User: The target is a type II toxin-antitoxin system RelE/ParE family toxin from unclassified Candidatus Bathyarchaeota.

Target sequence: MNRKYRIEFTPRFRRRFKALSRDVQVRILRKVKLLQDDPYLGKPLRGEWRGIYSLRIGNFRVLYQLKDDCVFLLTVAHRKRIYQRQS

Starting antibody Fv, numbered sequentially along each chain: VH: QVQLVESGGGVVRPGRSLRLSCAASGFTFSDYEMNWVRQAPGKGLEWVAYILDDGSRKYYRDSVKGRFTISRDDSKNTLYLQMNSLRTEDTAVYYCARDIFEFNISSGLLTYIDVWGLGTTVTVSS VL: DIVMTQSPLSLSVTPGEPASISCRSSQSVVTELGTTRLDWYLQKPGHSPQLLIYLLSNRYSGVPDRFSGSGSGTEYTLKISRVEAEDVGVYYCMQNVNQLRTFGQGTKLEIK

Folding the sequences together gives this model.
Amino acid sequence: MNRKYRIEFTPRFRRRFKALSRDVQVRILRKVKLLQDDPYLGKPLRGEWRGIYSLRIGNFRVLYQLKDDCVFLLTVAHRKRIYQRQS
Amino acid sequence: QVQLVESGGGVVRPGRSLRLSCAASGFTFSDYEMNWVRQAPGKGLEWVAYILDDGSRKYYRDSVKGRFTISRDDSKNTLYLQMNSLRTEDTAVYYCARDIFEFNISSGLLTYIDVWGLGTTVTVSS
Amino acid sequence: DIVMTQSPLSLSVTPGEPASISCRSSQSVVTELGTTRLDWYLQKPGHSPQLLIYLLSNRYSGVPDRFSGSGSGTEYTLKISRVEAEDVGVYYCMQNVNQLRTFGQGTKLEIK
């Protein structure tokens, strides 16, 4: 491993993260930490979501984008709601 | 000075209602989760309710569910506890308390209650 | 609910001597990240509670270093290396694993 990526928490991610149960919050942080070593762990998305990855944590999904050496955590929600139109 | 000041306590009969208020100053109220904690005369501390900073989630101890409602008005820097169907066992000093919520990749999730108010007394008796 | 059980419920200590207060949880308060969600509070006579220790062993701002927290599994301890007159009051542990918090029943510390 020649490179370690930085993790950035966007305002939308922070707001949605705070609304989750503490158990889910801990599991998300544990798995998001892995993106520092391998930012391609998430599934690449298609269509209007092209350039965005989806990381699975149980029934939850974290959407993120990779720019240079930063992983930008864009949002988090339950899998049934993650791809709905967001404002 | 971070400060929390409760009000609205009093003496009421069982079955009646009271609304407690907590005025916050010295910090950005809308950035913080909040708690109500109570203490019956001569007894220990008992957590009552919790509200997220944006008000989207509320949590209650089982014994007050359906009777008490926590709410907040960020434009007035004020936390509320609406207490309906009061019982004698609800007699206590009620404290408003500020929650700290922080998270990062290294230390994980950091949460604790850091600042407590002065308390307001609720007495429920015949 | 996670039940928090403190012992002793009352403690009488000669000034300058150490004191130790135990708190036991009915189930683990340790997260998958290894963080122990156990806090300690002091309520001095006639006052509202104040935070002493958060997340097992972190002293809150202004708390003297004679206070320390430790523990493992379901057993946690608050230690005071040398008790002073200002330490009189009731000590509470609190679990903070989820949004549903619970306190221990309290330990009253008195000076002999």

All structures, and all verdicts on binding, are computed rather than measured.

Should I expect heavy-chain p.Tyr50Leu and p.Arg57Leu, with light-chain p.Arg37Gly, to leave binding intact or alter it?

Reply: Alter it, for the worse, in the prediction. Originally, heavy-chain Tyr50 hydrogen-bonds to target Arg22 and heavy-chain Arg57 to the backbone of target Ala19, while light-chain Arg37 has no steady contact. The variant cannot be placed reliably, but leucine side chains can form neither bond, a plausible cost. The starting sequence remains the working design.

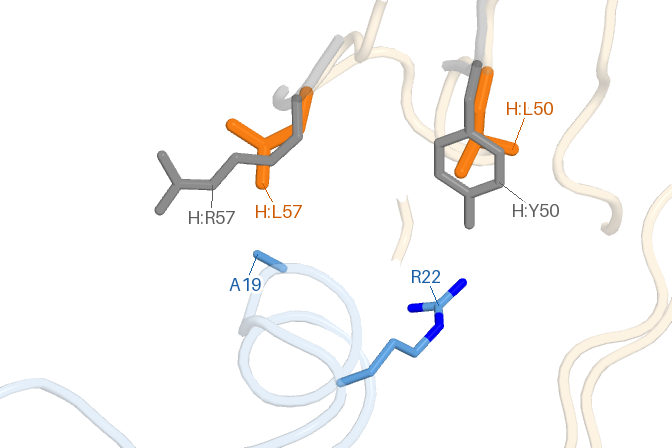
Heavy-chain p.Arg57Leu and p.Tyr50Leu near target Ala19 and Arg22, with old side chains gray, new ones orange and target residues blue. In every panel, a dashed line is a polar contact in that particular model; some don't hold up in repeat predictions, and the text doesn't count them.

User: Does light-chain p.Thr31Asp help or hurt?

Reply: It helps predicted binding and enters the working design. This CDR-L1 position rests against target Val26 before and after, and light-chain Leu33 gains contact with target Leu29. The negative charge may also suit this arginine-rich part of the target.

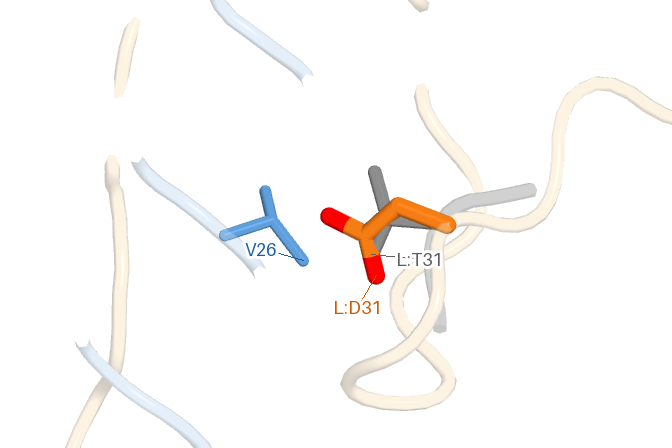
Light-chain p.Thr31Asp beside target Val26.

User: Is light-chain p.Val97Thr tolerated without loss of affinity?

Reply: Yes, with modelled affinity about unchanged. Either residue at this CDR-L3 position only grazes target Arg22. Heavy-chain Thr111 gains packing and a hydrogen bond with that arginine, to no evident benefit, and the change is not kept.

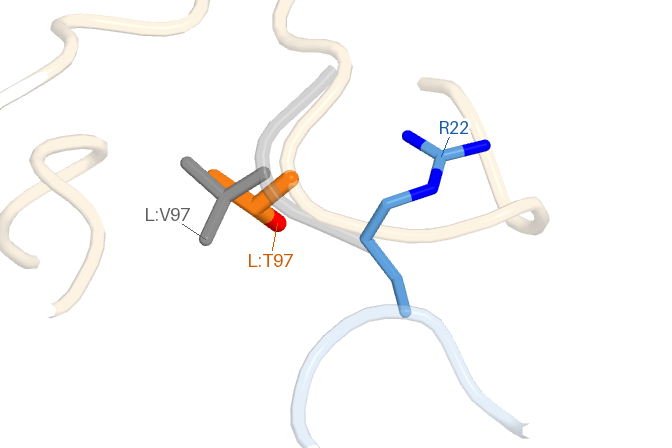
Light-chain p.Val97Thr beside target Arg22.

User: Are light-chain p.Leu33Tyr and p.Val97Ile an upgrade over the working design?

Reply: Yes, a predicted upgrade, and both are carried forward. Light-chain Tyr33 covers target Val26, Leu29 and Arg30 as leucine does, while light-chain Ile97 still only brushes target Arg22. Heavy-chain Leu109 gains packing against target Phe17, Gln25 and Val26. The broader ring may seat the target helix better, though this trial does not separate the two changes.

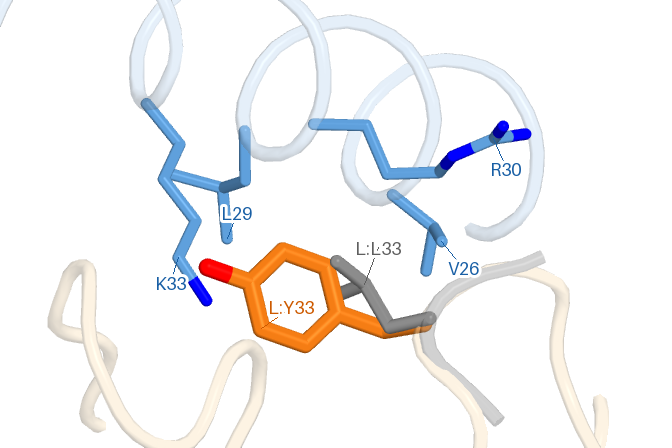
Light-chain p.Leu33Tyr with target Val26, Leu29, Arg30 and Lys33.

User: Should I expect heavy-chain p.Phe101Met and p.Glu102Arg to preserve binding or shift it?

Reply: Expect a large shift for the worse, so neither is kept. In the working design's CDR-H3, Phe101 lies against target Phe17, Lys18 and Gln25, and heavy-chain Glu102 forms a salt bridge with target Arg14. The variant has no dependable pose, but it removes a ring and probably turns a charge attraction into repulsion.

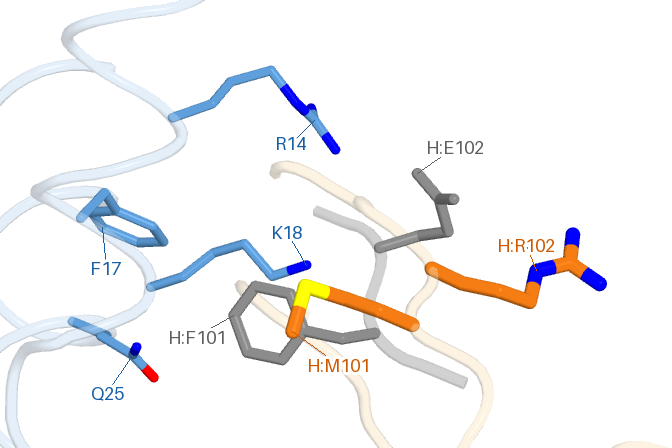
Heavy-chain p.Phe101Met and p.Glu102Arg laid onto the earlier pose, with target Arg14, Phe17, Lys18 and Gln25.

User: Does heavy-chain p.Phe103Asp with light-chain p.Asp31Phe help or hurt?

Reply: The pair hurts predicted binding badly and is dropped. Heavy-chain Phe103 sits among target Phe9, Arg14, Phe17 and Leu29, a largely nonpolar patch where burying aspartate is probably costly. The light-chain change adds bulk by target Val26. Without a trustworthy model of the complex, their separate effects are unclear.

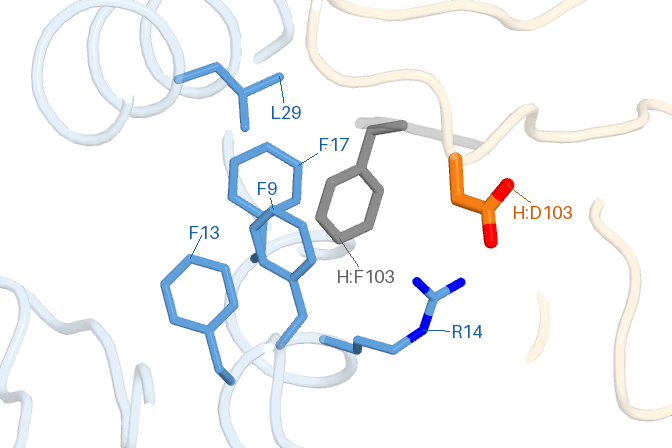
Heavy-chain p.Phe103Asp laid onto the earlier pose, with target Phe9, Phe13, Arg14, Phe17 and Leu29.

User: Are heavy-chain p.Leu52Tyr and p.Phe103Leu tolerated without loss of affinity?

Reply: No, computed affinity falls sharply, and the working design stands. Heavy-chain Leu52, in CDR-H2, fits against target Lys18 and Ala19, where tyrosine might be too large. Heavy-chain Leu103 stays nonpolar but is smaller than the ring it replaces. No convincing pose emerges, and either change could be responsible.

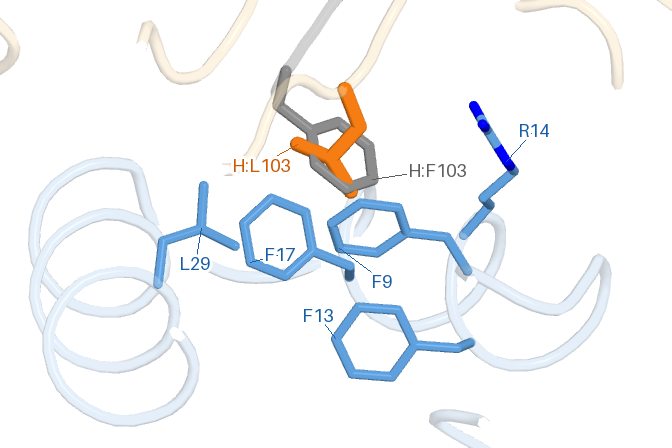
Heavy-chain p.Phe103Leu among target Phe9, Phe13, Arg14, Phe17 and Leu29.

User: Is heavy-chain p.Phe103Tyr with light-chain p.Asn98Asp an upgrade?

Reply: No, it is a predicted downgrade and is set aside. Heavy-chain Tyr103 still meets target Phe9, Phe17 and Leu29, but trades packing against target Arg14 for a hydrogen bond. Light-chain residue 98 goes from skimming target Arg22 to hydrogen-bonding it through its backbone. Extra hydrogen bonds need not pay, since polar groups must give up water to form them.

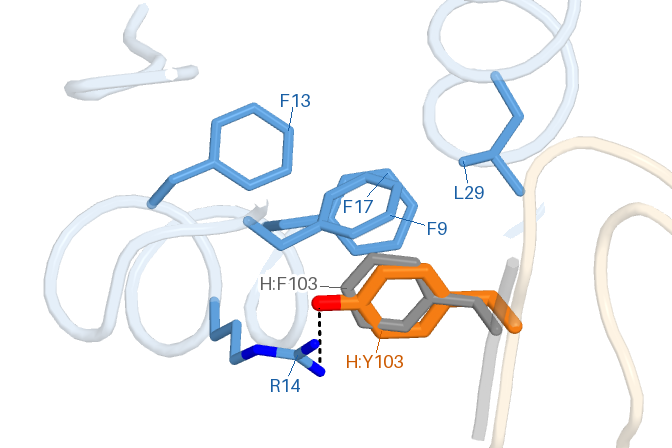
Heavy-chain p.Phe103Tyr among target Phe9, Phe13, Arg14, Phe17 and Leu29.

User: Should binding stay intact with heavy-chain p.Phe101Glu and p.Thr111Glu plus light-chain p.Tyr33Val?

Reply: No, it is modelled as far worse, and none is kept. The trial removes the heavy-chain ring against target Phe17, Lys18 and Gln25 and the light-chain ring against target Val26, Leu29 and Arg30. Heavy-chain Thr111 hardly reaches target Arg22. Lost packing may outweigh any new charge attraction, although the variant's placement is uncertain.

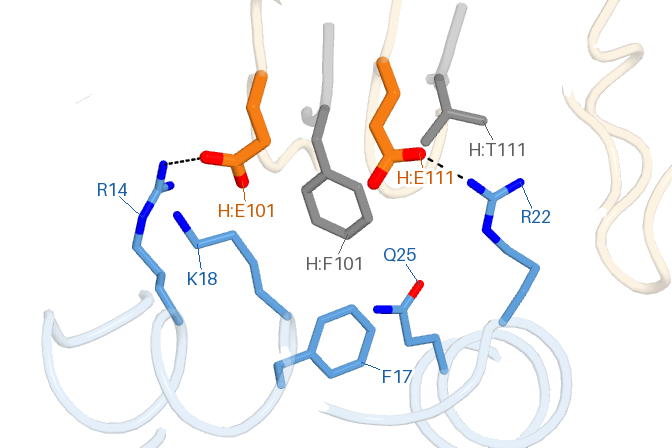
Heavy-chain p.Phe101Glu and p.Thr111Glu with target Arg14, Phe17, Lys18, Arg22 and Gln25.

User: Does heavy-chain p.Phe103Tyr alone help or hurt?

Reply: It hurts predicted binding and is not adopted. Tyrosine again hydrogen-bonds to target Arg14 instead of packing against it, and heavy-chain Glu33 and Asp53 gain packing with target Lys18. With only a hydroxyl added, the likely lesson is that this patch prefers a wholly nonpolar side chain.

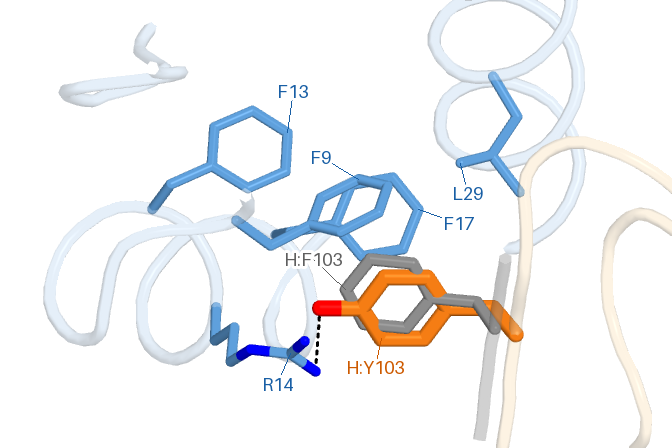
Heavy-chain p.Phe103Tyr with target Phe9, Phe13, Arg14, Phe17 and Leu29.

User: Are light-chain p.Tyr33Leu and p.Leu100Pro tolerated?

Reply: No, much of the predicted affinity is lost, so both are discarded. Light-chain Leu33 keeps target Val26 and Arg30 but loses Leu29, and heavy-chain Leu109 loses target Phe17, Val26 and Leu29. Light-chain position 100 has no steady contact either way, though proline could distort CDR-L3.

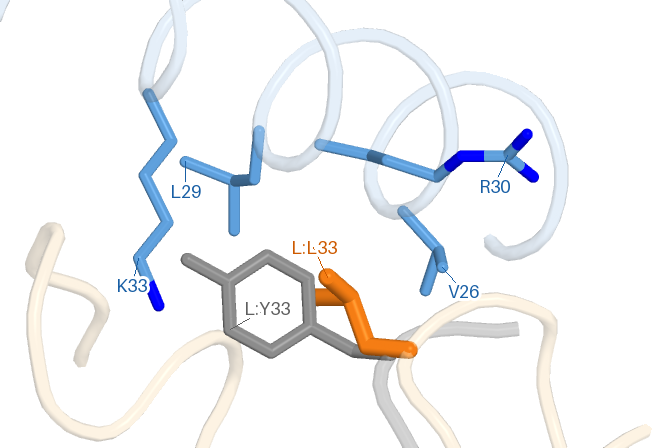
Light-chain p.Tyr33Leu with target Val26, Leu29, Arg30 and Lys33.

User: Do heavy-chain p.Leu52His and p.Phe103Asp with light-chain p.Arg37Asp upgrade the working design?

Reply: No, they are a steep computed downgrade and are left out. Replacing light-chain Arg37 might relieve repulsion with target Arg22. However, the heavy-chain changes put a polar ring where leucine meets target Lys18 and Ala19, and a charge where phenylalanine meets the nonpolar patch. These are plausible costs, with no reliable pose to check them against.

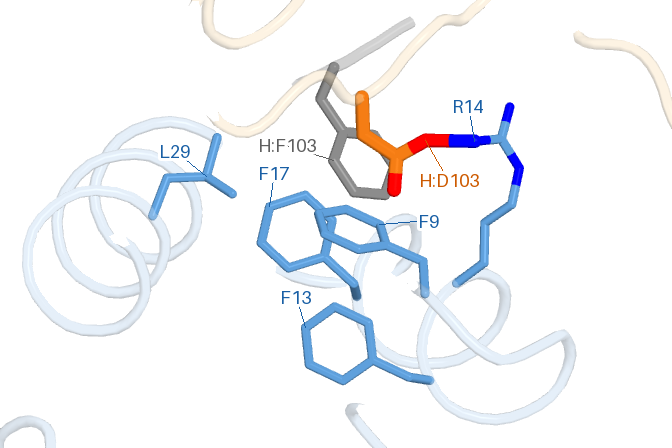
Heavy-chain p.Phe103Asp among target Phe9, Phe13, Arg14, Phe17 and Leu29.

User: Should I expect heavy-chain p.Ile105Phe to leave binding intact or alter it?

Reply: Expect it to weaken binding, so isoleucine stays. This CDR-H3 residue nestles against target Ile7, Phe9, Val32, Lys33 and Gln36. Phenylalanine adds a backbone hydrogen bond to target Lys33 but loses target Phe9, and heavy-chain Phe103 loses its packing with target Arg14. The larger ring seems to fit less well and disturb its neighbor.

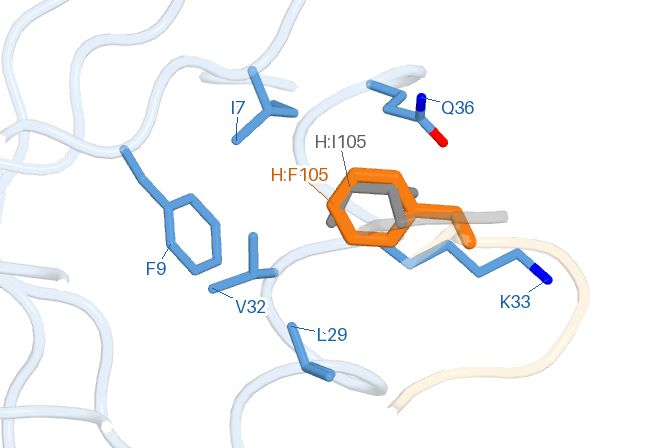
Heavy-chain p.Ile105Phe with target Ile7, Phe9, Leu29, Val32, Lys33 and Gln36.

User: Does light-chain p.Asn98Asp alone help or hurt?

Reply: Neither, by the prediction, and it is not carried forward. Both residues scarcely touch target Arg22, so the added charge is probably too peripheral to matter.

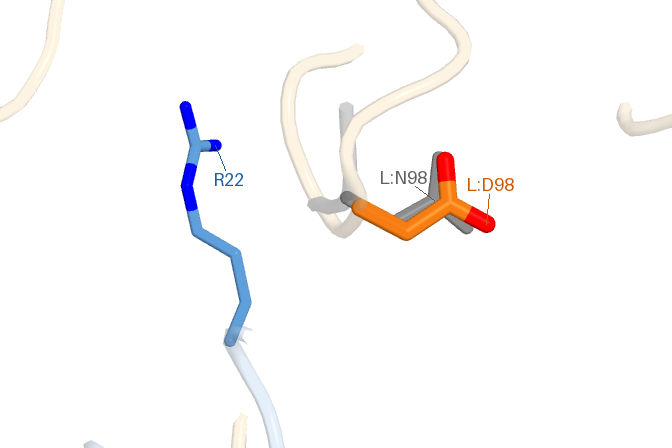
Light-chain p.Asn98Asp beside target Arg22.

User: Are heavy-chain p.Asp53Trp and p.Leu109Trp with light-chain p.Asn96Tyr tolerated?

Reply: No, modelled affinity drops greatly, and the working design stays. There, heavy-chain Asp53 forms a salt bridge with target Lys18, heavy-chain Leu109 lies among target Phe17, Arg22, Gln25, Val26 and Leu29, and light-chain Asn96 hydrogen-bonds to target Arg22. Three large rings probably crowd these sites and break the polar pairings, but the variant has no credible pose.

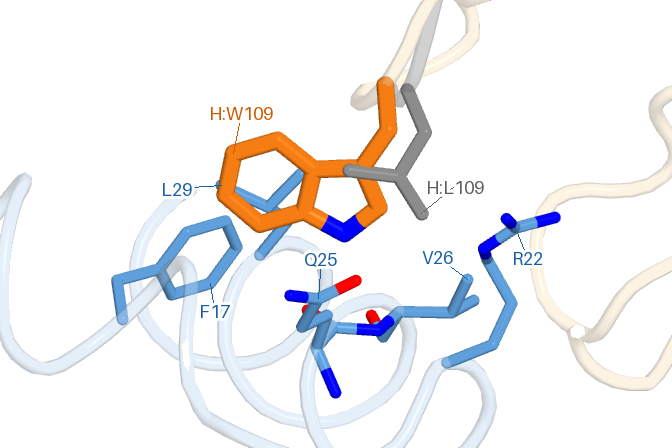
Heavy-chain p.Leu109Trp laid onto the earlier pose, with target Phe17, Arg22, Gln25, Val26 and Leu29.

User: Are light-chain p.Ile97Glu, p.Gln99Ser and p.Arg101Ala an upgrade?

Reply: No, they are a predicted sideways move and are not kept. Light-chain residue 97 still only grazes target Arg22. Light-chain Ser99 gives up packing against that arginine, light-chain Ala101 removes a like charge near it, and light-chain Tyr33 loses target Val26. Reduced repulsion may offset the lost packing.

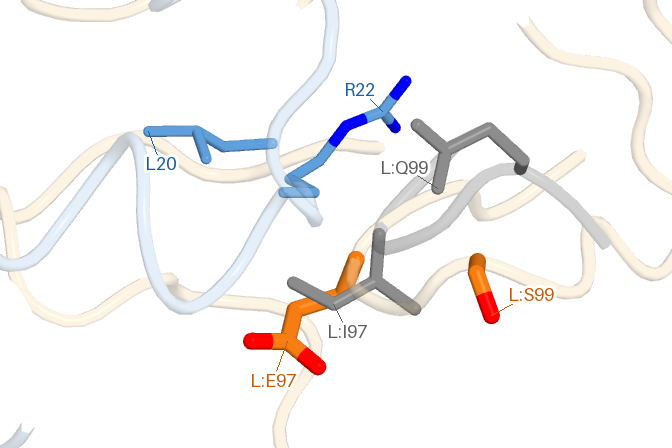
Light-chain p.Gln99Ser and p.Ile97Glu with target Leu20 and Arg22.

User: Should I expect heavy-chain p.Asp54Ser, p.Phe101Ser and p.Phe103Leu to preserve binding or shift it?

Reply: Shift it, for the better, in the prediction, and all three join the working design. Heavy-chain Ser101 trades the ring's packing for a hydrogen bond to target Lys18. Heavy-chain Leu103 keeps target Phe9, Arg14 and Phe17 and exchanges Leu29 for Phe13, while heavy-chain residue 54 still only skims target Arg15.

Elsewhere, light-chain Glu32 gains a salt bridge with target Arg22. Heavy-chain Glu33 and Leu109 gain packing with target Lys18, though the leucine leaves target Phe17, Arg22 and Gln25. The smaller side chains may let the interface resettle, but no single change can take the credit. Heavy-chain p.Phe103Leu fares very differently alongside p.Leu52Tyr, so context matters.

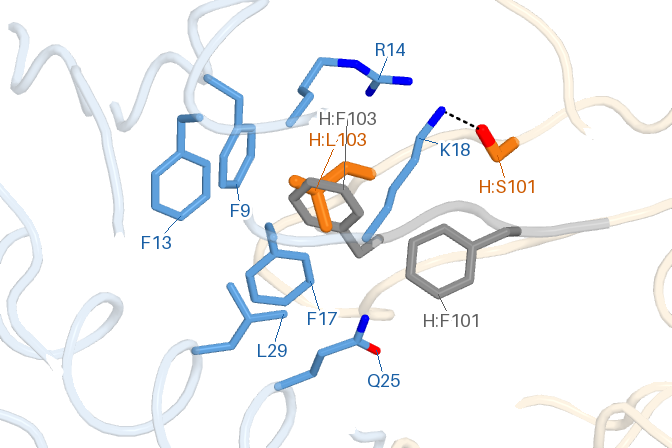
Heavy-chain p.Phe103Leu and p.Phe101Ser with target Phe9, Phe13, Arg14, Phe17, Lys18, Gln25 and Leu29.

User: Does heavy-chain p.Leu103Phe with light-chain p.Tyr33Leu and p.Ile97Val help or hurt?

Reply: It hurts predicted binding severely and is rejected. Heavy-chain Phe103 meets the same residues as leucine, but light-chain Leu33 only brushes target Val26, Leu29 and Arg30, where tyrosine rests against that valine. Light-chain residue 97 loses its backbone hydrogen bond to target Arg22, and heavy-chain Ser101 its bond to target Lys18. A new backbone hydrogen bond from light-chain Glu32 to target Arg30 apparently cannot compensate.

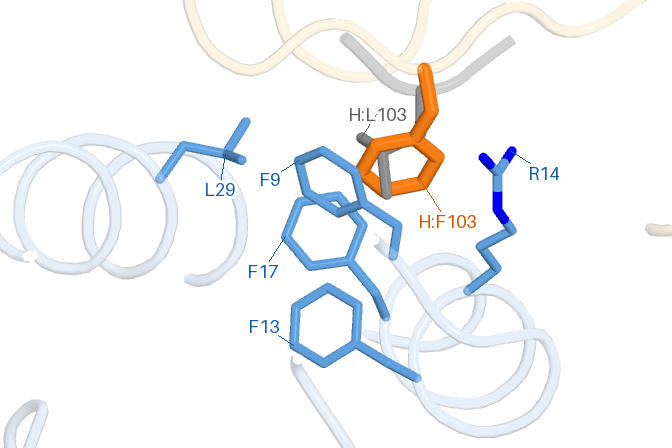
Heavy-chain p.Leu103Phe among target Phe9, Phe13, Arg14, Phe17 and Leu29.

User: Which design is best overall?

Reply: The one carrying heavy-chain p.Asp54Ser, p.Phe101Ser and p.Phe103Leu with light-chain p.Thr31Asp, p.Leu33Tyr and p.Val97Ile. It is predicted to bind far better than the start, and its interface is modelled with confidence.

Its sequence: VH: QVQLVESGGGVVRPGRSLRLSCAASGFTFSDYEMNWVRQAPGKGLEWVAYILDSGSRKYYRDSVKGRFTISRDDSKNTLYLQMNSLRTEDTAVYYCARDISELNISSGLLTYIDVWGLGTTVTVSS VL: DIVMTQSPLSLSVTPGEPASISCRSSQSVVDEYGTTRLDWYLQKPGHSPQLLIYLLSNRYSGVPDRFSGSGSGTEYTLKISRVEAEDVGVYYCMQNINQLRTFGQGTKLEIK

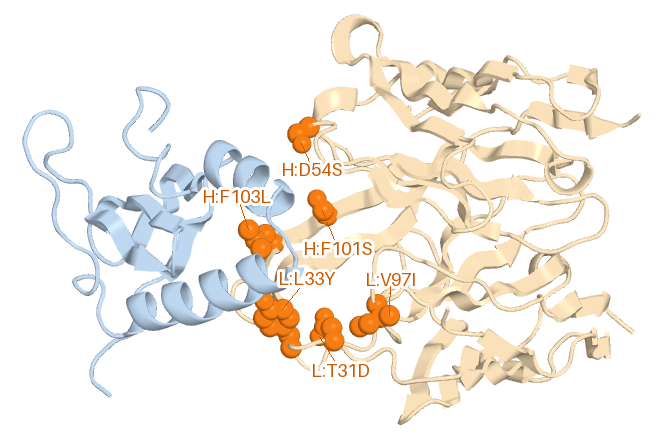
The whole final complex, with the target pale blue, the binder pale orange and side chains that differ from the start as orange spheres.

User: What does this target want from a binder?

Reply: The predictions favor nonpolar CDR-H3 side chains on its hydrophobic patch: heavy-chain Leu103 against target Phe9, Phe13 and Phe17, and heavy-chain Ile105 against target Phe9, Val32 and Lys33.

They also favor acidic and polar partners for two basic residues. Target Lys18 takes salt bridges from heavy-chain Glu33 and Asp53 and a hydrogen bond from heavy-chain Ser101, with heavy-chain Leu52 and Leu109 packed alongside. Target Arg22 pairs with light-chain Glu32 and the backbone of light-chain Ile97. Nearby, heavy-chain Arg57 holds the backbone of target Ala19. Around target Val26, light-chain Asp31 is favored on its own, and light-chain Tyr33 in combination with other changes.

The clearest things to avoid are polarity at heavy-chain 103 and a bulky ring at heavy-chain 105. Combined trials also argue, less directly, against large aromatics at heavy-chain 52, 53 and 109, reversing the charge of heavy-chain Glu102, and shrinking light-chain Tyr33.